A tryptophan on a helix near the N-terminus was the most distinctive residue of the site on this target, an HTH cro/C1-type domain-containing protein from Alphaproteobacteria. The binder was a 72-residue miniprotein with three helices. All structures and binding effects described here were predicted by a model, and none was established by experiment.

Target sequence: MKHPVDIHVGSRIRQRRWMTGVTQQQLAEKVGIKFQQIQKYETGMNRVSASRLWDIAEALDVTISFFFEGLDTEAATGEDAQRDFMTDREAMELIRSYYAIPEAQRRRLFELARVLSDVA

Starting binder sequence: SRVERAARILAELVRDSGEYISPELARRILAFIFFALFPGAENDDGLVRMREEILEGFDRYLREWEEERRRQ

Folding the sequences together gives this model.
Amino acid sequence: MKHPVDIHVGSRIRQRRWMTGVTQQQLAEKVGIKFQQIQKYETGMNRVSASRLWDIAEALDVTISFFFEGLDTEAATGEDAQRDFMTDREAMELIRSYYAIPEAQRRRLFELARVLSDVA
Amino acid sequence: SRVERAARILAELVRDSGEYISPELARRILAFIFFALFPGAENDDGLVRMREEILEGFDRYLREWEEERRRQ
């Protein structure tokens, strides 16, 4: 039976894993468990022990608190807490990298977004 | 194909940026764009597969280009 906190933690693991480009199998390998266990964590079907959550946080380069962000905000305000899918440091690094690359390469980022947005 | 075009653009960003965009940063950029364009994409099987196919093509382009450089 799924607990709401386990569902939230699982979705945060999936969001961070997805953001960093790590597959479920790659994360399982880094943590030393089966791929299917990662699947169950991400859906909230299995609870994640504290020690296992520590290993996952290290593998995904976040603190444990990342996985609990938005839990109390969901109770109070809702959806805005779900927009933070990278750390503040990573956001600043992305912005700095964007302005550090040549203009031609920055235009290629917009091309990529346009190619993907033609999905509709 | 759109998947192939996206994979090539992503790989060219890494190749042509000098040292500013690493392969790891490029993967994060792709995920960021997916989140911005398609909220909840991590739960849509089609979008998950599309991103995986783009990344497979991206890795292939980078490997081929690294092999080409070593021959020179």

In the starting complex, that tryptophan, target W18, was contacted by binder F35, E42, V48 and R51. Binder helices 1 and 2 also lay against a largely nonpolar surface near the target's C-terminus, including L109, L112, V115 and L116. Every design was made by mutating the incumbent, the best binder up to that point, and was compared with it.

Introduced into the starting binder, F34V and R51F were together predicted to be a large improvement for binding. In binder helix 3, R51 had touched target W18 and hydrogen-bonded to its backbone. F51 gave up the bond but kept the contact, plausibly because an aromatic ring sits well against an indole. In helix 2, V34 only grazed target L116, on which F34 had rested, while binder E24, L25 and R27 gained contacts. Neither mutation could be credited alone, and both were carried forward in the new incumbent.

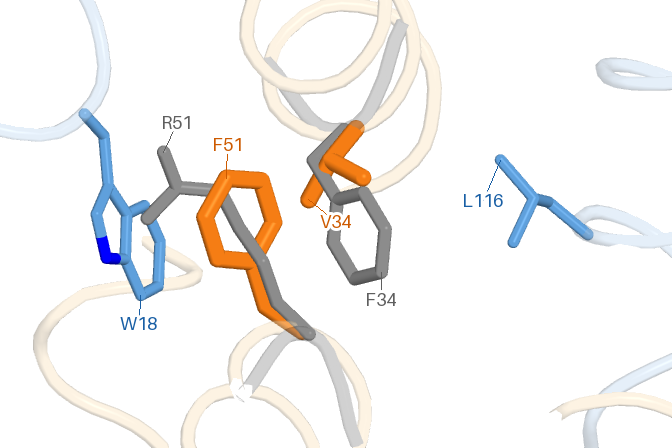
R51F and F34V with target W18 and L116, the old binder laid onto the new pose; in the close-ups, old side chains are gray, new ones orange and target residues blue. Here and below, any dashes link polar atoms that lie close in one sampled model; only those that persist from model to model count as bonds in the text.

L30I with F51H probably left the binder binding much less tightly, and the model could not place it reliably. Binder L30, in helix 2, had lightly touched target L112 and L116, and F51 had lain against target W18. A more polar ring beside the tryptophan, or β-branching within the helix, could have been responsible. The incumbent was retained.

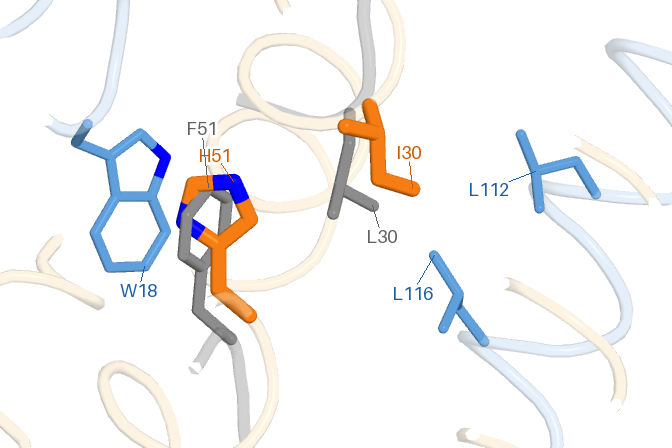
L30I and F51H with target W18, L112 and L116.

By the model's reckoning, the F35M variant was a weaker binder than the incumbent and was dropped. In binder helix 2, methionine reached the same target residues as phenylalanine: Q15, W18, M19 and F85. However, binder A31 lost contact with target M19, and binder E42 with target S11. A flat, rigid ring apparently filled this partly aromatic pocket better than a flexible chain.

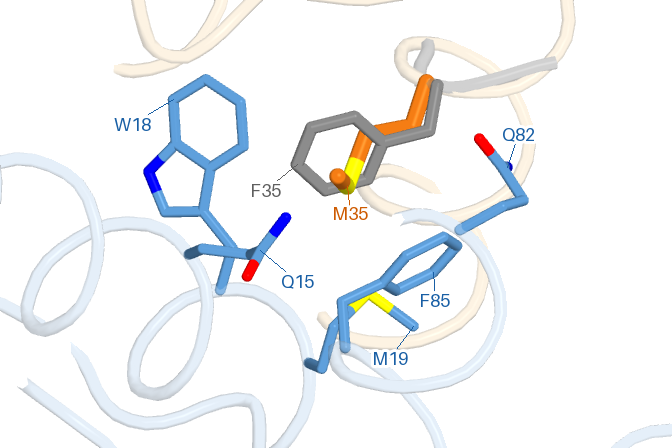
F35M with target Q15, W18, M19, Q82 and F85.

Against the incumbent, R5Q with A41S likely lost on binding by a wide margin, and the pair was discarded. Glutamine in binder helix 1 removed a positive charge near target R114 but largely gave up the arginine's contact with target V115. In a binder loop, S41 met target W18 more fully than alanine had, while neighbouring P39 and E42 lost contacts with target Q82 and S11. Any relief of repulsion seemed to have been outweighed.

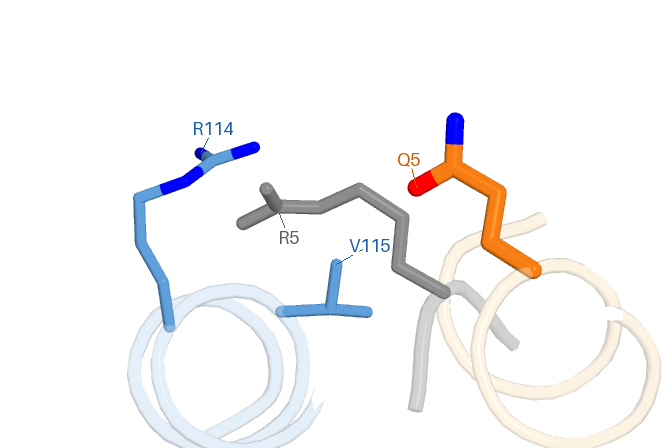
R5Q with target R114 and V115.

The model output for F32Y indicated essentially unaltered binding. Both rings, in binder helix 2, contacted target F85, M86 and L94, although binder P39 lost touch with target Q82. The added hydroxyl appeared to be tolerated without finding a partner, and the incumbent kept F32.

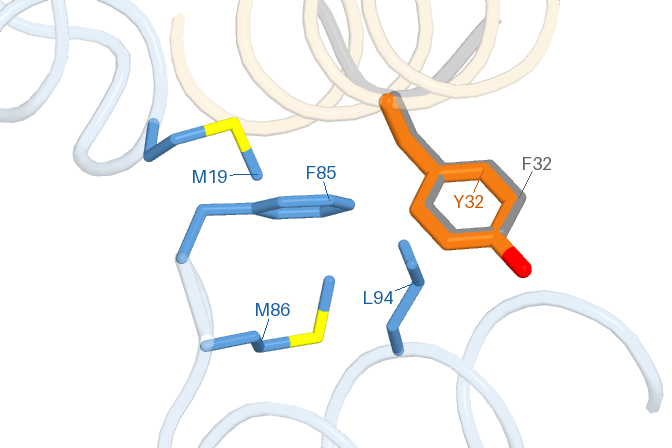
F32Y with target M19, F85, M86 and L94.

When introduced, A6E was predicted to be a severe setback for binding and yielded no trustworthy complex. The alanine, in binder helix 1, had just brushed target L112, V115 and L116. Glutamate would have brought both bulk and a poorly solvated charge to this nonpolar patch, so a residue with little contact could still be constrained. A6 was kept.

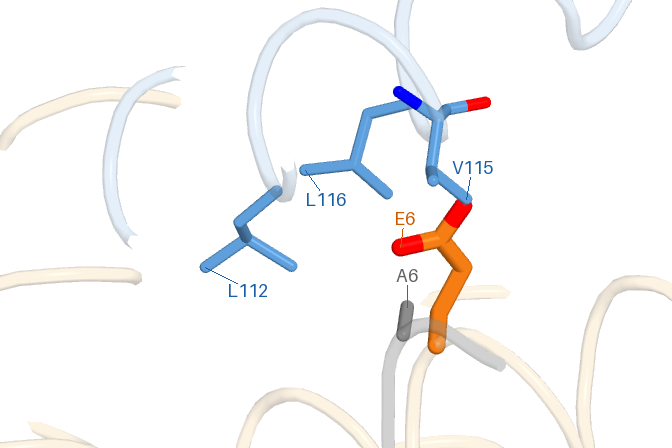
A6E with target L112, V115 and L116, the variant laid onto the earlier design's pose.

Together, S17Q and E24Y probably made the binder hold the target less tightly, and neither was adopted. In the loop after binder helix 1, Q17 touched target P102 and Q105 but lacked the serine's hydrogen bond to Q105. In helix 2, Y24 exchanged a contact with target G21 for a hydrogen bond to target Q26, while binder R27 lost its own bond to Q26. The salt bridge from binder D16 to target R108 also disappeared, suggesting that the new contacts cost more than they supplied.

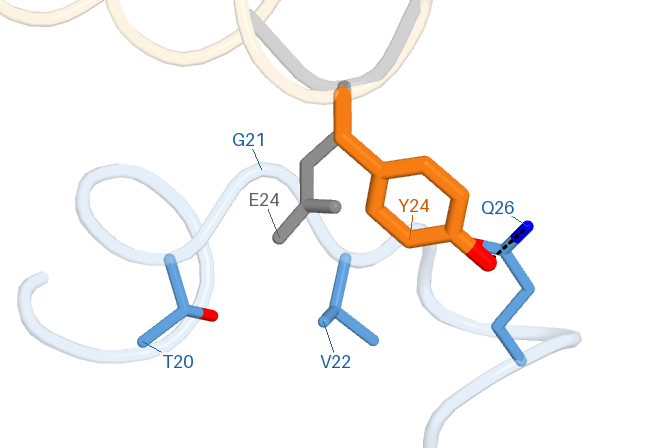
E24Y with target T20, G21, V22 and Q26.

The model reckoned the E52Y and I54M variant a far weaker binder than the incumbent, and its position on the target was uncertain. In binder helix 3, E52 had formed a salt bridge with target R17 and a hydrogen bond with target W18, despite lying near the like-charged target E42. Binder I54 had only skimmed target L116. Loss of the carboxylate was the more obvious explanation, though it was not tested separately. Both mutations were rejected.

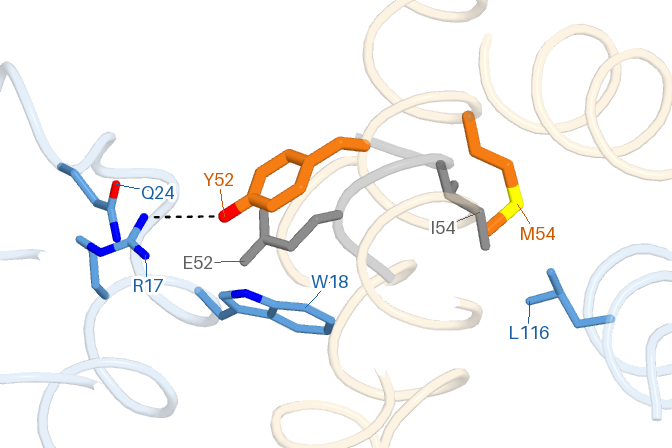
E52Y and I54M with target R17, W18, Q24 and L116.

Compared with the incumbent, F35M with V48L likely lost heavily on binding, and no dependable arrangement emerged. Binder F35 had occupied the pocket beside target W18, while V48, in helix 3, had contacted target R14 and W18. Because F35M alone had been less damaging, the longer leucine probably added to the penalty, perhaps by crowding W18. The incumbent stood.

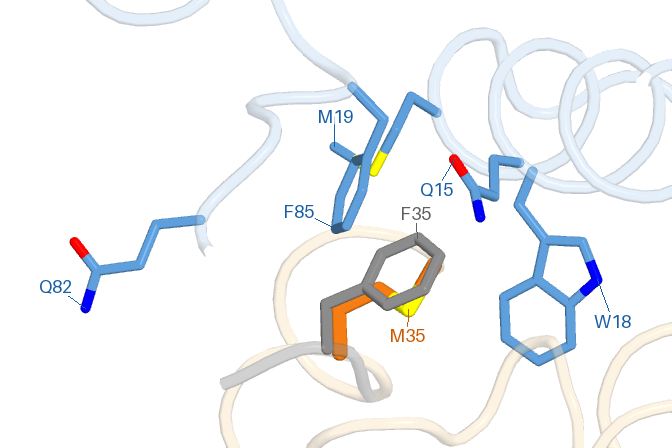
F35M with target Q15, W18, M19, Q82 and F85.

For Y20F with A31M, the model returned strongly impaired binding. Binder F20, in the first loop, kept the tyrosine's contact with target A100 but not with P102. In helix 2, M31 extended beyond target W18 and M19, which alanine had touched, to Q15 and F85 in the pocket used by binder F35. Binder E24 and R27 lost their hold on target G21, suggesting that the added bulk displaced the start of the helix. The pair was not kept.

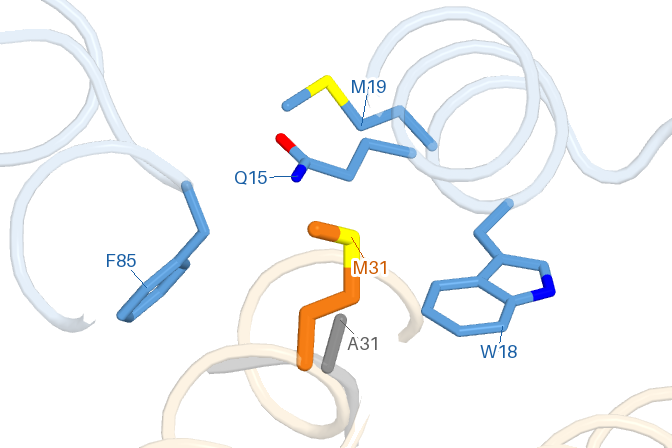
A31M with target Q15, W18, M19 and F85.

Placed in the incumbent, A36F and L37A were a predicted setback for binding and were set aside. In binder helix 2, A36 had made no persistent contact, and F36 only just reached target F85. Shortening L37 removed its contacts with target L116 and S117, and binder R2 and R5 lost contacts along the same target helix. The new ring, and gains at binder L10 and R28, apparently did not compensate.

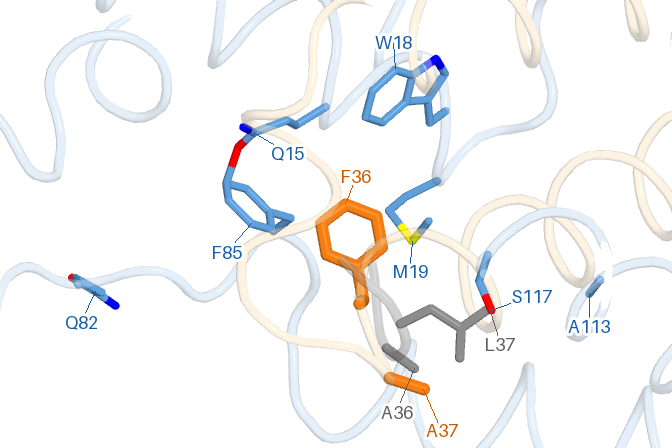
A36F and L37A with target Q15, W18, M19, Q82, F85, A113 and S117.

In all probability, L25R with A31L left the binder binding much less tightly. In binder helix 2, R25 retained little of the leucine's contact with target S97, while L31 touched target W18 and M19 as alanine had. As in the A31M design, binder E24 and R27 came away from target G21. The recurrence suggested little room at position 31, although both designs carried another mutation. The incumbent was unchanged.

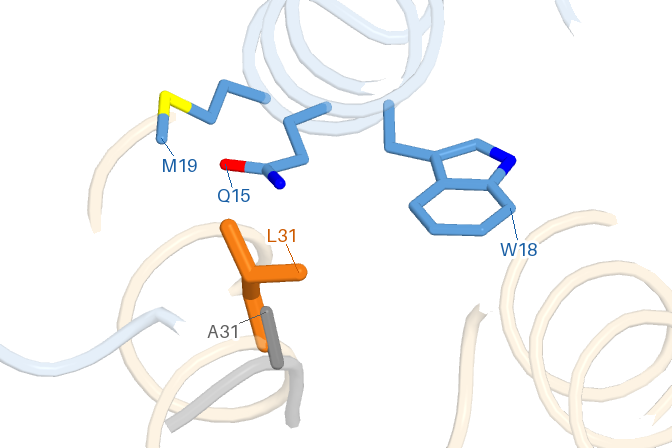
A31L with target Q15, W18 and M19.

As modelled, the R2F and L30M variant was a weaker binder than the incumbent and went no further. In binder helix 1, F2 contacted target V115, L116 and V119 but could not make the arginine's hydrogen bond to the backbone of target D118. M30 engaged target L112 and L116 more fully than leucine, while binder I33 lost contact with L112. The extra nonpolar contact may simply have displaced interactions that were worth more.

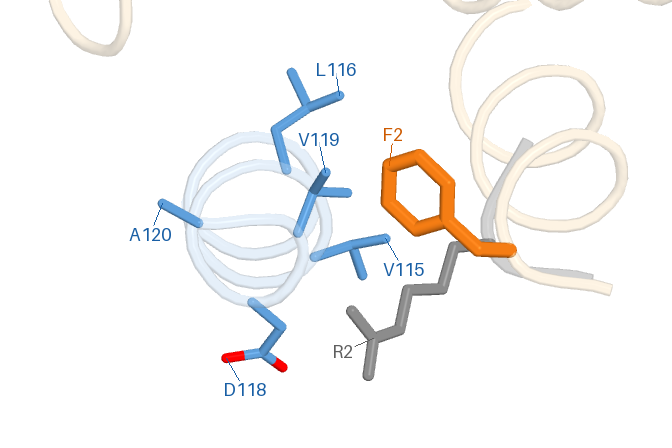
R2F with target V115, L116, D118, V119 and A120.

Against the incumbent, I29L likely won on binding and was carried forward. The isoleucine, in binder helix 2, had been at the edge of contact with target L94 and L109, whereas leucine settled against L109. Binder R28 gained contact with target L94, and binder L37 with target A113, although some interactions were lost, including the R28 salt bridge to target E93. Moving the branch point outward probably improved the fit at no cost in size, and leucine is also the better helix former.

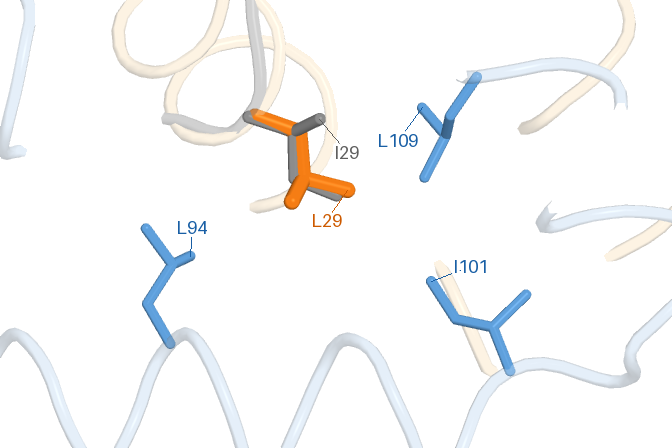
I29L with target L94, I101 and L109.

The model output for V48M pointed to greatly impaired binding, so it was not adopted. Methionine in binder helix 3 touched target R14 and W18, just as valine had. Elsewhere some contacts formed, but binder E24 and R27 lost target G21, and binder R2 lost target V119. Consistent with the V48L design, a longer side chain here may have pushed the binder out of its preferred position.

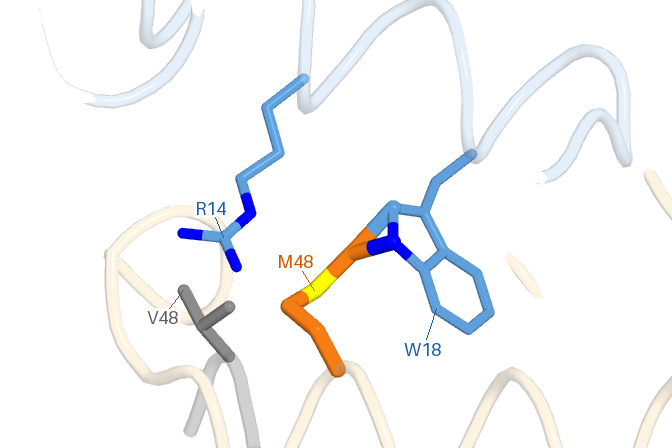
V48M with target R14 and W18.

Introduced together, I21V and V48A were predicted to be an improvement for binding, and this design became the incumbent. Both smaller residues kept their partners: target I101 for V21 in the binder's first loop, and target R14 and W18 for A48. Binder A41 replaced binder E42 against W18, and binder I33 gained target L109. Closer seating around the tryptophan would fit the results for leucine and methionine at position 48, but the contribution of I21V could not be separated.

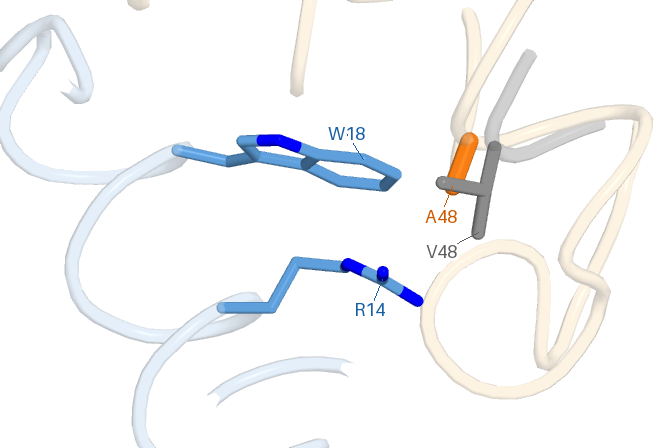
V48A with target R14 and W18.

L13I probably left the binder binding about as tightly as before. In binder helix 1, isoleucine kept the leucine's contacts with target R108 and L109 but not Q105. Binder S17 lost its hydrogen bond to Q105 and binder Y20 its contact with target I101, while binder R15 no longer lay near the like-charged R108. These effects may have cancelled, and L13 was retained.

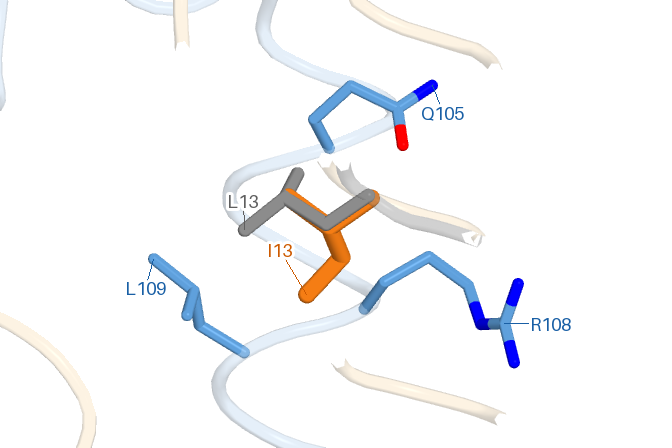
L13I with target Q105, R108 and L109.

By the model's estimate, the L30A and F51A variant was a much weaker binder than the incumbent, with no well-defined bound position. Binder L30 had contacted target L112, and binder F51 target W18. Truncating both presumably removed nonpolar surface from both parts of the site at once, leaving their separate costs unknown. The design was discarded.

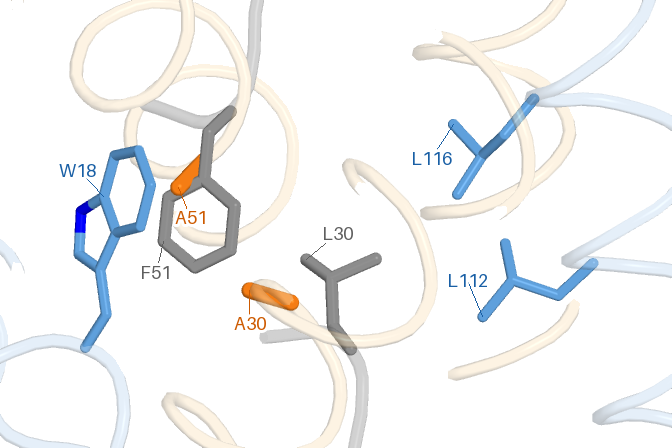
F51A and L30A with target W18, L112 and L116, the variant laid onto the earlier design's pose.

Set against the incumbent, A31E with F51V likely lost badly on binding, and the model did not settle on a complex. Binder A31 had sat against target W18 and M19, where glutamate would add bulk and charge, and valine would cover less of W18 than F51 had. Either change could have disturbed the fit around the tryptophan, and neither was kept.

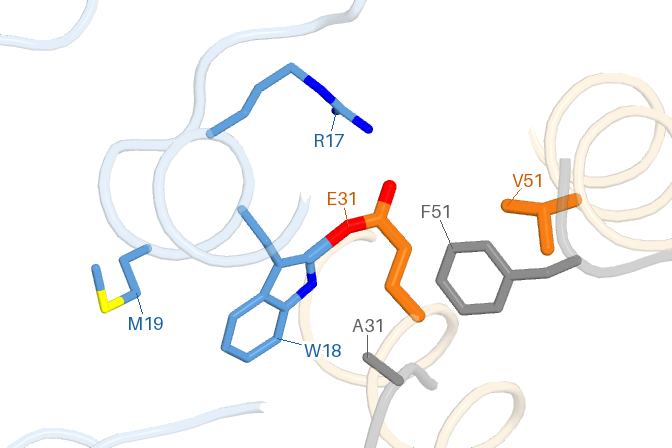
A31E and F51V with target R17, W18 and M19.

The best design overall carried I21V, I29L, F34V, V48A and R51F. It was predicted to bind far better than the starting binder, and its interface was modelled with confidence.

Final binder sequence: SRVERAARILAELVRDSGEYVSPELARRLLAFIVFALFPGAENDDGLARMFEEILEGFDRYLREWEEERRRQ

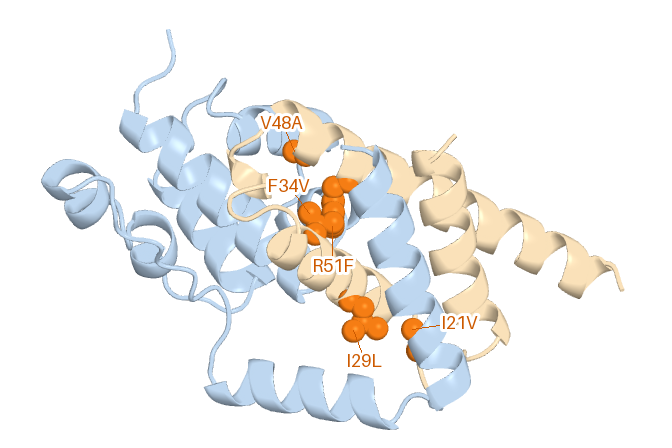
The whole final complex, with the target pale blue, the binder pale orange and the side chains that differ from the start as orange spheres.

Around target W18 and M19, the predictions favored phenylalanine at binder positions 35 and 51, with small alanines at 31 and 48. Along the target surface from L109 to L116, they favored alanine at binder position 6, leucine at 29, 30 and 37, and leucine or isoleucine at 13. Position 32 accepted phenylalanine or tyrosine. The preferred designs also kept polar links from binder E52 to target R17 and W18, binder D16 to target R108, and binder R2 and R27 to the target backbone. The evidence was most direct for positions 6, 13, 29, 32, 35 and 48, which were mutated singly; the other preferences were inferred from paired mutations or contacts.

The predictions disfavored glutamate at binder position 6, long side chains at 31 or 48, replacement of the phenylalanines beside target W18, and exchanging polar links for extra bulk. Overall, they favored a binder that framed the tryptophan with aromatic rings, left it room, and matched the target's leucine-rich surface with well-fitted aliphatic side chains.